# Tuning a nanobody against RNA-binding protein 26

The target, from isoform 6 of RNA-binding protein 26: MVSKMIIENFEALKSWLSKTLEPICDADPSALAKYVLALVKKDKSEKELKALCIDQLDVFLQKETQIFVEKLFDAVNTKSYLPPPEQPSSGSLKVEFFPHQEKDIKKEEVTICVNTLQVI

The starting nanobody: QVQLQESGGGLVQAGGSLRLTCALSERLFRRLPTGWFRQPPGKEREFVASLSESGDSTHYTDSVKGRFTISRDNAENTLYLQMNSLKTEDTAVYYCAAGGPVGTGDPSEYFYWGQGTQVTVSS

The two are predicted to dock like this:
Amino acid sequence: MVSKMIIENFEALKSWLSKTLEPICDADPSALAKYVLALVKKDKSEKELKALCIDQLDVFLQKETQIFVEKLFDAVNTKSYLPPPEQPSSGSLKVEFFPHQEKDIKKEEVTICVNTLQVI
Amino acid sequence: QVQLQESGGGLVQAGGSLRLTCALSERLFRRLPTGWFRQPPGKEREFVASLSESGDSTHYTDSVKGRFTISRDNAENTLYLQMNSLKTEDTAVYYCAAGGPVGTGDPSEYFYWGQGTQVTVSS
Repeated sequence: MVSKMIIENFEALKSWLSKTLEPICDADPSALAKYVLALVKKDKSEKELKALCIDQLDVFLQKETQIFVEKLFDAVNTKSYLPPPEQPSSGSLKVEFFPHQEKDIKKEEVTICVNTLQVI
Repeated sequence: QVQLQESGGGLVQAGGSLRLTCALSERLFRRLPTGWFRQPPGKEREFVASLSESGDSTHYTDSVKGRFTISRDNAENTLYLQMNSLKTEDTAVYYCAAGGPVGTGDPSEYFYWGQGTQVTVSS
């Protein structure tokens, strides 16, 4: 019955949190990101988690709190906290091992639309 | 940008005493637990002591129990570390910190840090 948030990649969310928090708080962004992650991991509905975040983050974010919390839950629900697909240097594409091998990508471009950079 | 500011560090002989002071903003002091950490030369930052925002609960690392006392002055928004019977192994940069869970020794869980103050204990 209770609607639960689904977080596919905790490390990606933590990284997104750290970057998003840095310009709007005077706290250590990495530590606050870890704290926010702990809040959203709790076994509660999305509505309850949003209320909890607003209540708990006010001391850190003050007037930015509500805007940030809305942004956070939107990012989780749309999965926009996830990084673009990895650069060609990852093993997931096999076609190239590193971004510096764009010449190899051009050879394959003849037959395939190279999506590596677009998915970033 | 001034969140926590330590003072009171310096050079002291073994067996001596030193009192560290940390000024915090009222916002942080009233609502967050506080603590002291230290980083000895060539070592990772380690927990020293913590104090709940109410002032009712304290925790100390074993190596300082009975020698160090954490306390607070609510009127001045000030955290203290009284260090007695100092040893050469107490030599470190001492950091004031806020926002960690009470009793934790994990510096990655603290939200605010001072700049640090050097304490050097000579033999």

The site combines a loop containing the target's D26 and D28 with helices carrying K34, Y35, D58, V59 and F60. The nanobody meets it mainly through CDR1 and CDR3. Numbering runs sequentially along each chain rather than following an antibody scheme.

All structures and binding changes here are computed, with nothing measured in the lab. Each mutant is compared with the parent, the best design so far.

## D to S at position 106, Y to Q at 110, Y to H at 112

In CDR3, D106 has no lasting contact and Y110 grazes target A31. Y112 hydrogen-bonds to target D26 and rests against A27 and F60.

The result is a large predicted loss, with no reliable pose. Histidine may be too short to do the tyrosine's job, though the other replacements could contribute.

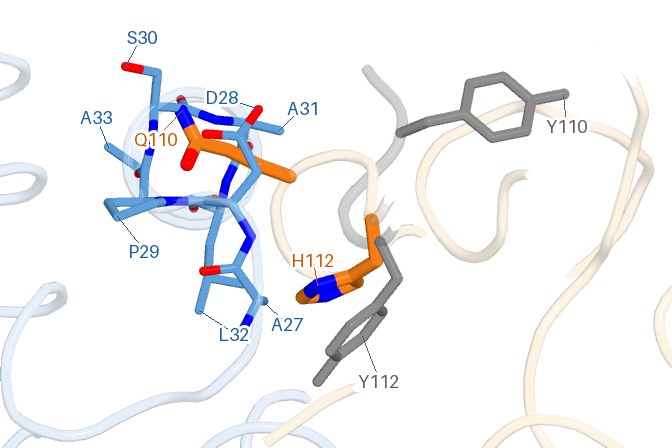
Positions 112 (Y to H) and 110 (Y to Q) on the parent's pose near target A27, D28 and A31, with old side chains gray, new ones orange and the target blue. These views use one predicted model apiece and draw its polar contacts as dashes; some don't hold up in repeat predictions, and the text doesn't count them.

## R to Y at position 27, S to Y at 108, F to Y at 111

The binder's R27 forms a salt bridge with target D26 and hydrogen-bonds to V59's backbone. S108 hydrogen-bonds to target K34. F111 lies against target A31, L32, Y35 and F60, with a backbone hydrogen bond to D28.

This mutant ranks far lower and cannot be placed with confidence. Lost charge at 27 and crowding at 108 are both plausible causes.

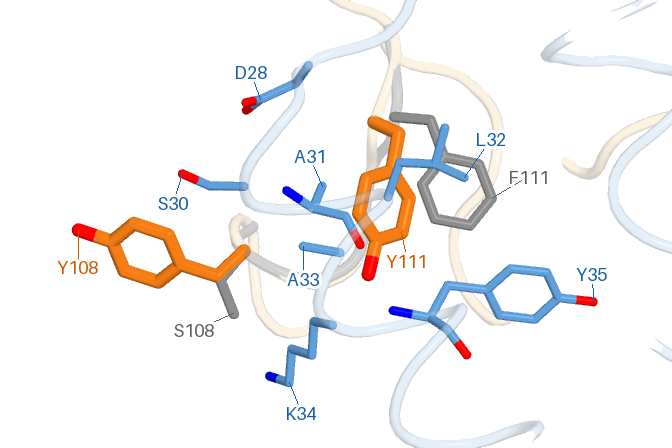
Positions 111 (F to Y) and 108 (S to Y) on the parent's pose, near target D28, K34 and Y35.

## R to K at position 27, F to H at 111, Y to W at 112

The binder's R27 and Y112 both engage target D26, while F111 covers the hydrophobic patch around F60.

Predicted affinity falls sharply, and the pose is uncertain. Lysine keeps the charge but offers fewer hydrogen bonds, and tryptophan lacks the hydroxyl, so the hold on D26 may suffer.

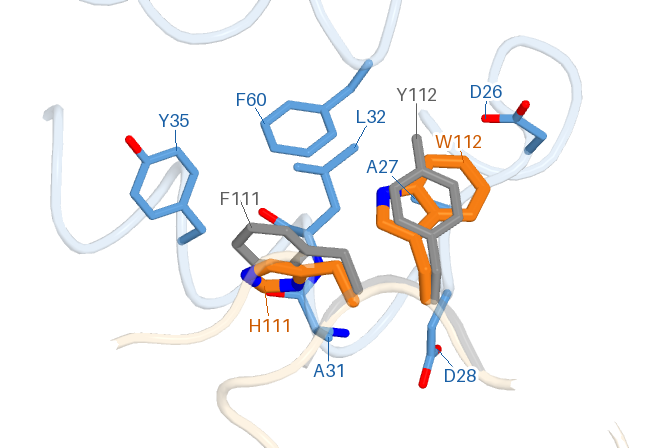
Positions 111 (F to H) and 112 (Y to W) on the parent's pose, near target D26, Y35 and F60.

## G to S at position 100, E to D at 109, F to A at 111

In CDR3, neither G100 nor E109 touches the target consistently. F111 has its backbone bond to target D28 and its ring against A31, L32, Y35 and F60.

The predicted gain is large, and this mutant becomes the parent. D109 forms a salt bridge with target K34, as does the unchanged D106. A111 keeps the backbone bond and the F60 contact, while S100 makes no stable contact. Removing the ring may let the loop settle closer to K34, but the replacements' effects cannot be separated.

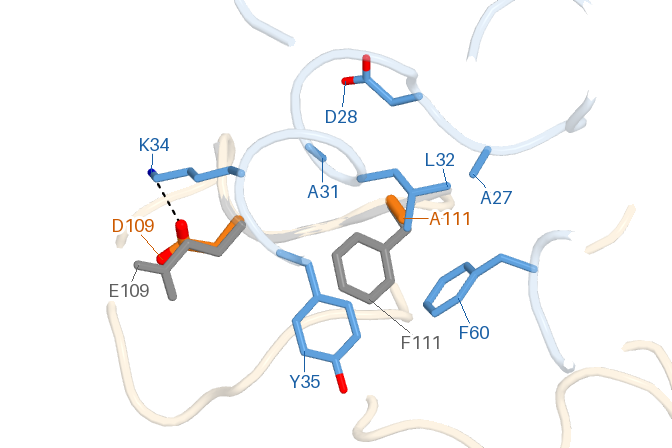
Positions 111 (F to A) and 109 (E to D) beside target D28, K34 and F60.

## E to P at position 53, P to I at 101, G to D at 105

E53 in CDR2 and G105 in CDR3 make no persistent contact. The binder's P101 sits against target Y35.

The mutant ranks far below the parent, without a dependable pose. Adding a proline or removing a glycine restricts the backbone and might distort a loop, but the contacts do not identify a cause.

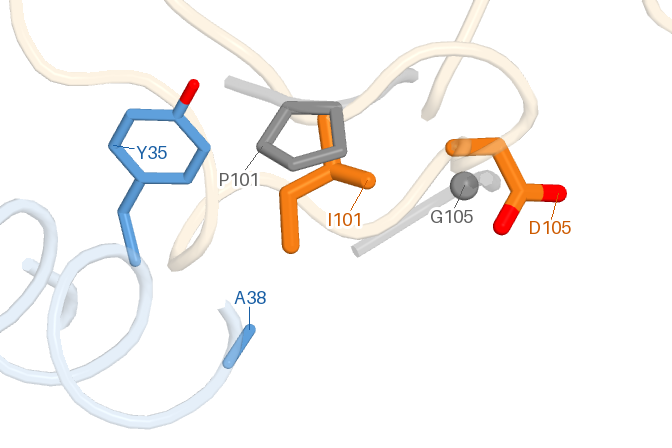
Positions 101 (P to I) and 105 (G to D) on the parent's pose, with target Y35 and A38.

## R to D at position 31, A to F at 111, Y to L at 112

R31 in CDR1 pairs with target D58 and leans on V59. A111 and Y112 both touch target F60, and Y112 also bonds to D26.

These replacements are expected to hurt badly, and no convincing pose emerges. Aspartate at 31 would probably repel D58, and leucine cannot hydrogen-bond through its side chain.

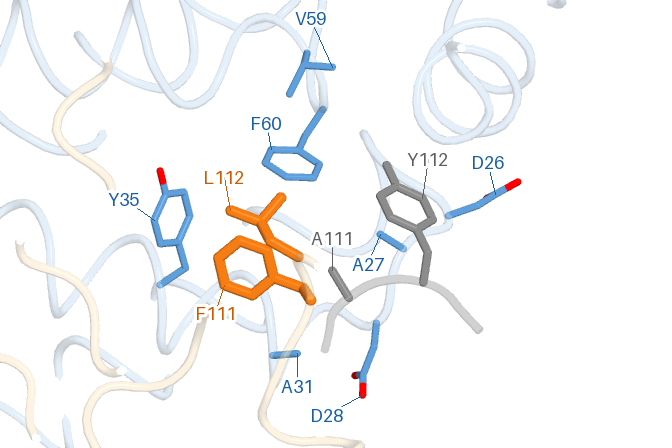
Positions 111 (A to F) and 112 (Y to L) near target D26, D28 and F60.

## R to N at position 31, L to E at 32, Y to W at 112

The binder's R31 bridges to target D58, its L32 lies on V59 and F60, and its Y112 bonds to D26.

Predicted affinity falls steeply, leaving the docking unresolved. Asparagine cannot form the salt bridge, and glutamate likely suits the greasy V59 and F60 poorly.

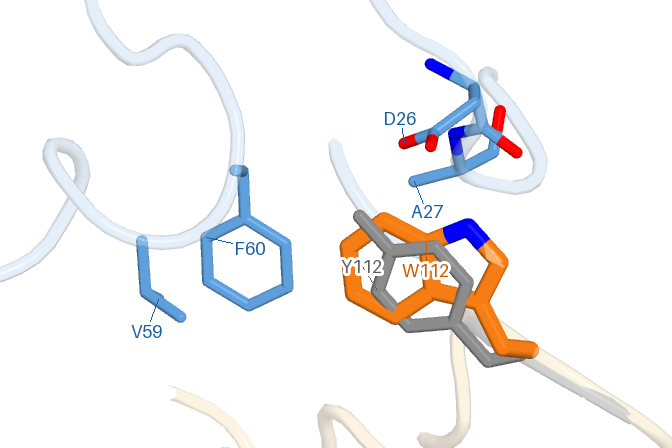
Position 112 (Y to W) on the parent's pose, near target D26, V59 and F60.

## D to E at position 106, Y to P at 110, Y to L at 112

The binder's D106 pairs with target K34, Y110 brushes D28 and A31, and Y112 spans D26, A27 and F60.

A large predicted loss follows, with no trustworthy pose. Besides the missing hydroxyl at 112, proline might bend the backbone beside A111's bond to target D28.

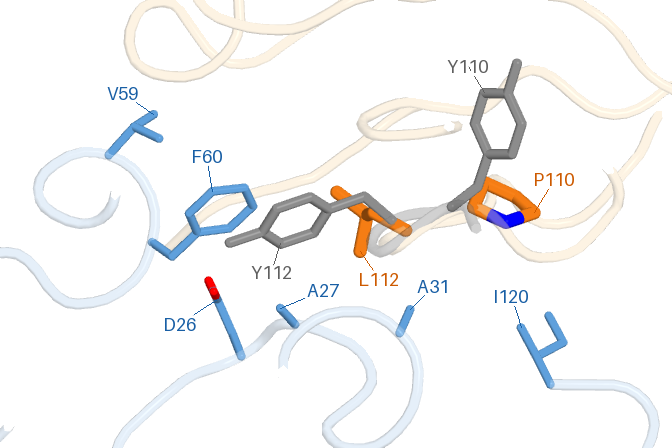
Positions 112 (Y to L) and 110 (Y to P) on the parent's pose, near target D26, A31 and F60.

## L to W at position 32, P to F at 101, Y to V at 112

The binder's L32 contacts target V59 and F60, P101 contacts Y35, and Y112 bonds to D26.

This mutant ranks much lower, and its placement is doubtful. The new rings may crowd the helices, while valine gives up the D26 bond.

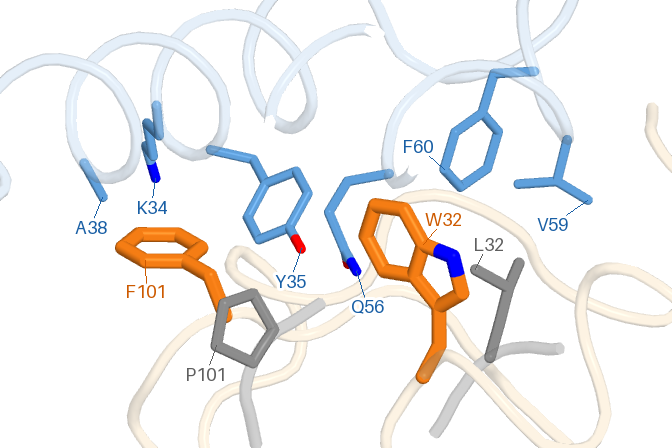
Positions 32 (L to W) and 101 (P to F) near target Y35, V59 and F60.

## R to N at position 27, L to A at 32, G to K at 99

The binder's R27 holds target D26 and the V59 backbone. Its L32 covers V59 and F60, and G99 just reaches F60.

The combination is expected to hurt greatly and yields no firm pose. Likely costs include the lost salt bridge, thinner hydrophobic cover and a long charged side chain near F60.

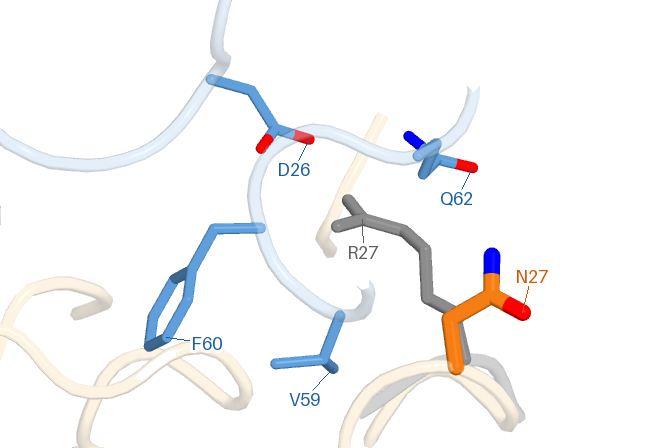
Position 27 (R to N) on the parent's pose, near target D26, V59 and Q62.

## P to I at position 101, G to L at 103, T to S at 104

In CDR3, P101 touches target Y35, while G103 and T104 have no regular partner.

Predicted affinity rises, making this the new parent. I101 reaches target A38 and L39 as well as Y35; L103 and S104 make no lasting contact. Broader hydrophobic packing is the likeliest reason, though it is not isolated. The same isoleucine appeared in an earlier loss, which points suspicion at its companions there.

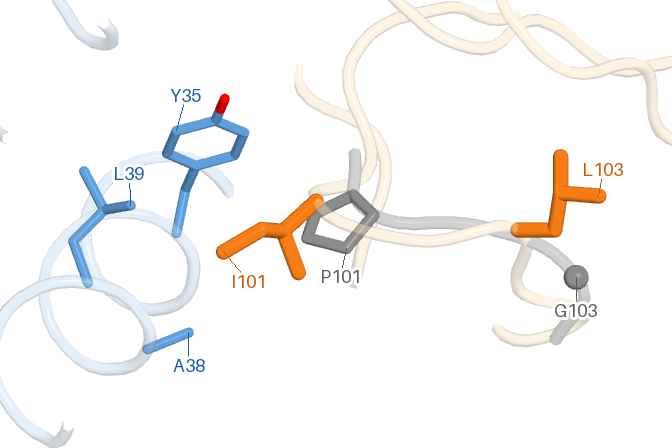
Positions 101 (P to I) and 103 (G to L) with target Y35, A38 and L39.

## E to P at position 53, T to A at 58, G to D at 105

None of the binder's E53, T58 and G105 stays in contact with the target.

The mutant nevertheless ranks far lower, with no credible pose. Contacts cannot explain this, but proline at 53 and aspartate at 105 have now appeared together in two losses, so either may disturb loop shape.

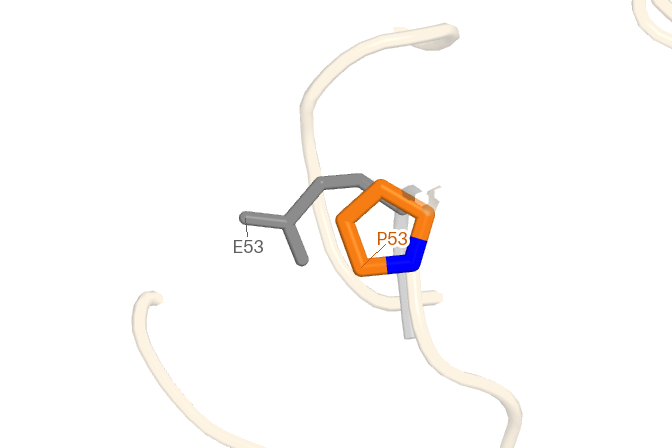
Position 53 (E to P) on the parent's pose, with no target residue close enough to draw.

## L to I at position 28, T to A at 58, V to D at 102, S to T at 108

The binder's L28 skims target V59, and S108 hydrogen-bonds to K34. Its T58 and V102 lack steady contacts.

This is a predicted gain, and all four replacements carry forward. I28 still skims V59, T108 keeps the K34 bond, and A58 and D102 gain no partner. The contacts leave the improvement unexplained.

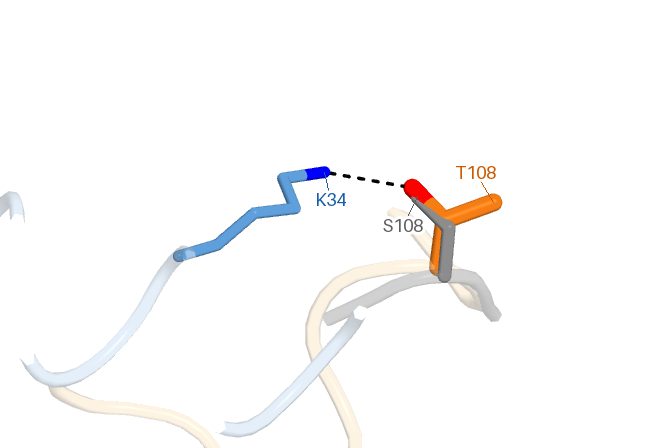
Position 108 (S to T) beside target K34.

## R to I at position 31, S to D at 100, D to S at 106, Y to I at 110

The binder's R31 pairs with target D58 and now also bonds to D55's backbone. D106 pairs with target K34, while S100 and Y110 touch the site only lightly.

Predicted affinity falls a long way, and no pose stands out. Removing the salt bridges to D58 and K34 is a probable cause.

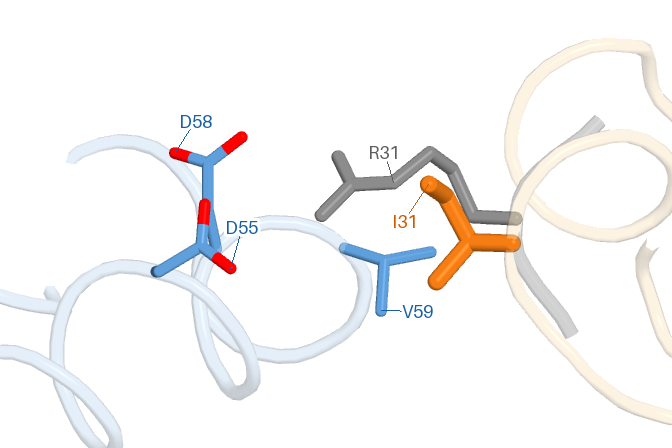
Position 31 (R to I) on the parent's pose, near target D55, D58 and V59.

## R to I at position 27, Y to H at 110, Y to R at 112

The binder's R27 and Y112 share target D26, and Y110 grazes D28 and A31.

The predicted loss is large and the pose unreliable. Arginine at 112 could in principle pair with D26, but apparently does not make up for the lost R27 and aromatic rings.

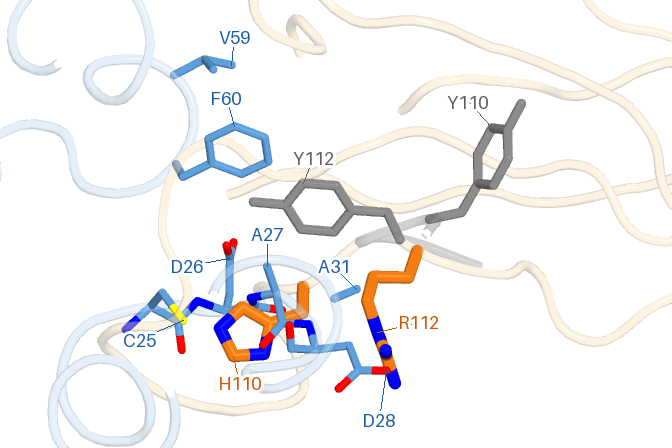
Positions 112 (Y to R) and 110 (Y to H) on the parent's pose, near target D26, D28 and F60.

## T to W at position 108, A to Y at 111, Y to F at 112

The binder's T108 bonds to target K34, A111 to the D28 backbone, and Y112 to D26.

This mutant ranks far lower, with its position unsettled. Phenylalanine keeps the ring without the hydroxyl, but added bulk at 108 and 111 could equally be responsible.

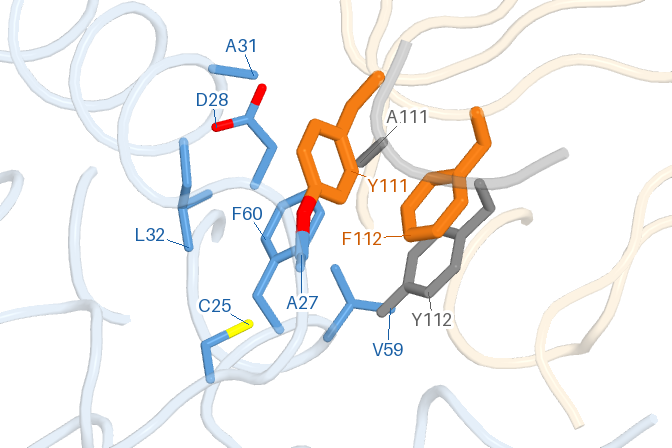
Positions 112 (Y to F) and 111 (A to Y) on the parent's pose, near target A27, D28 and F60.

## G to V at position 99, D to P at 106, D to N at 109

The binder's G99 lightly touches target Y35 and F60. D106 and D109 both pair with K34.

These replacements are expected to hurt severely, and the model finds no secure pose. K34 loses its acidic partners, and valine or proline may also reshape CDR3.

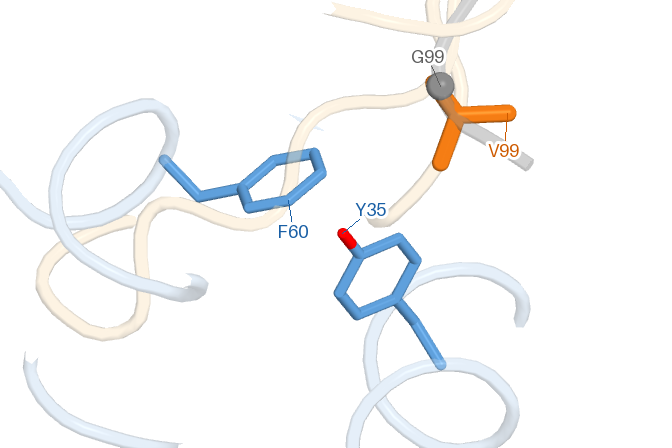
Position 99 (G to V) on the parent's pose, near target Y35 and F60.

## The best design and what the target wants

The best design combines the three accepted mutants. It ranks far higher than the start and has a confidently predicted interface.

Its sequence: QVQLQESGGGLVQAGGSLRLTCALSERIFRRLPTGWFRQPPGKEREFVASLSESGDSAHYTDSVKGRFTISRDNAENTLYLQMNSLKTEDTAVYYCAAGSIDLSGDPTDYAYWGQGTQVTVSS

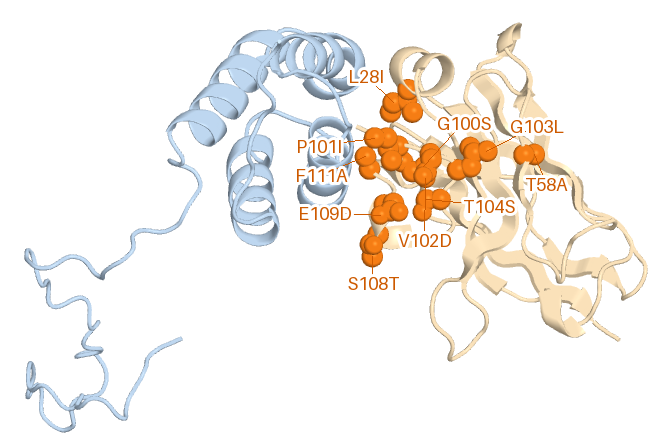
The final complex, with the target pale blue, the binder pale orange and side chains that differ from the start as orange spheres.

The predictions favor a binder that matches each charged patch: arginine at 27 for target D26, arginine at 31 for D58, and aspartates at 106 and 109 for K34, supported by a small hydroxyl side chain at 108.

Between those patches, they favor moderately sized hydrophobic side chains: leucine at 32 on target V59 and F60, and isoleucine at 101 on Y35, A38 and L39. Alanine suffices at 111, where the backbone bonds to target D28. Tyrosine at 112 both bonds to D26 and lies against F60, and every mutant replacing it ranks far lower.

The predictions argue against removing these charges, adding bulk at 99, putting large rings at 32, 101, 108 or 111 in this final design, or combining proline at 53 with aspartate at 105. Since replacements always came in groups, these preferences are inferences rather than isolated effects.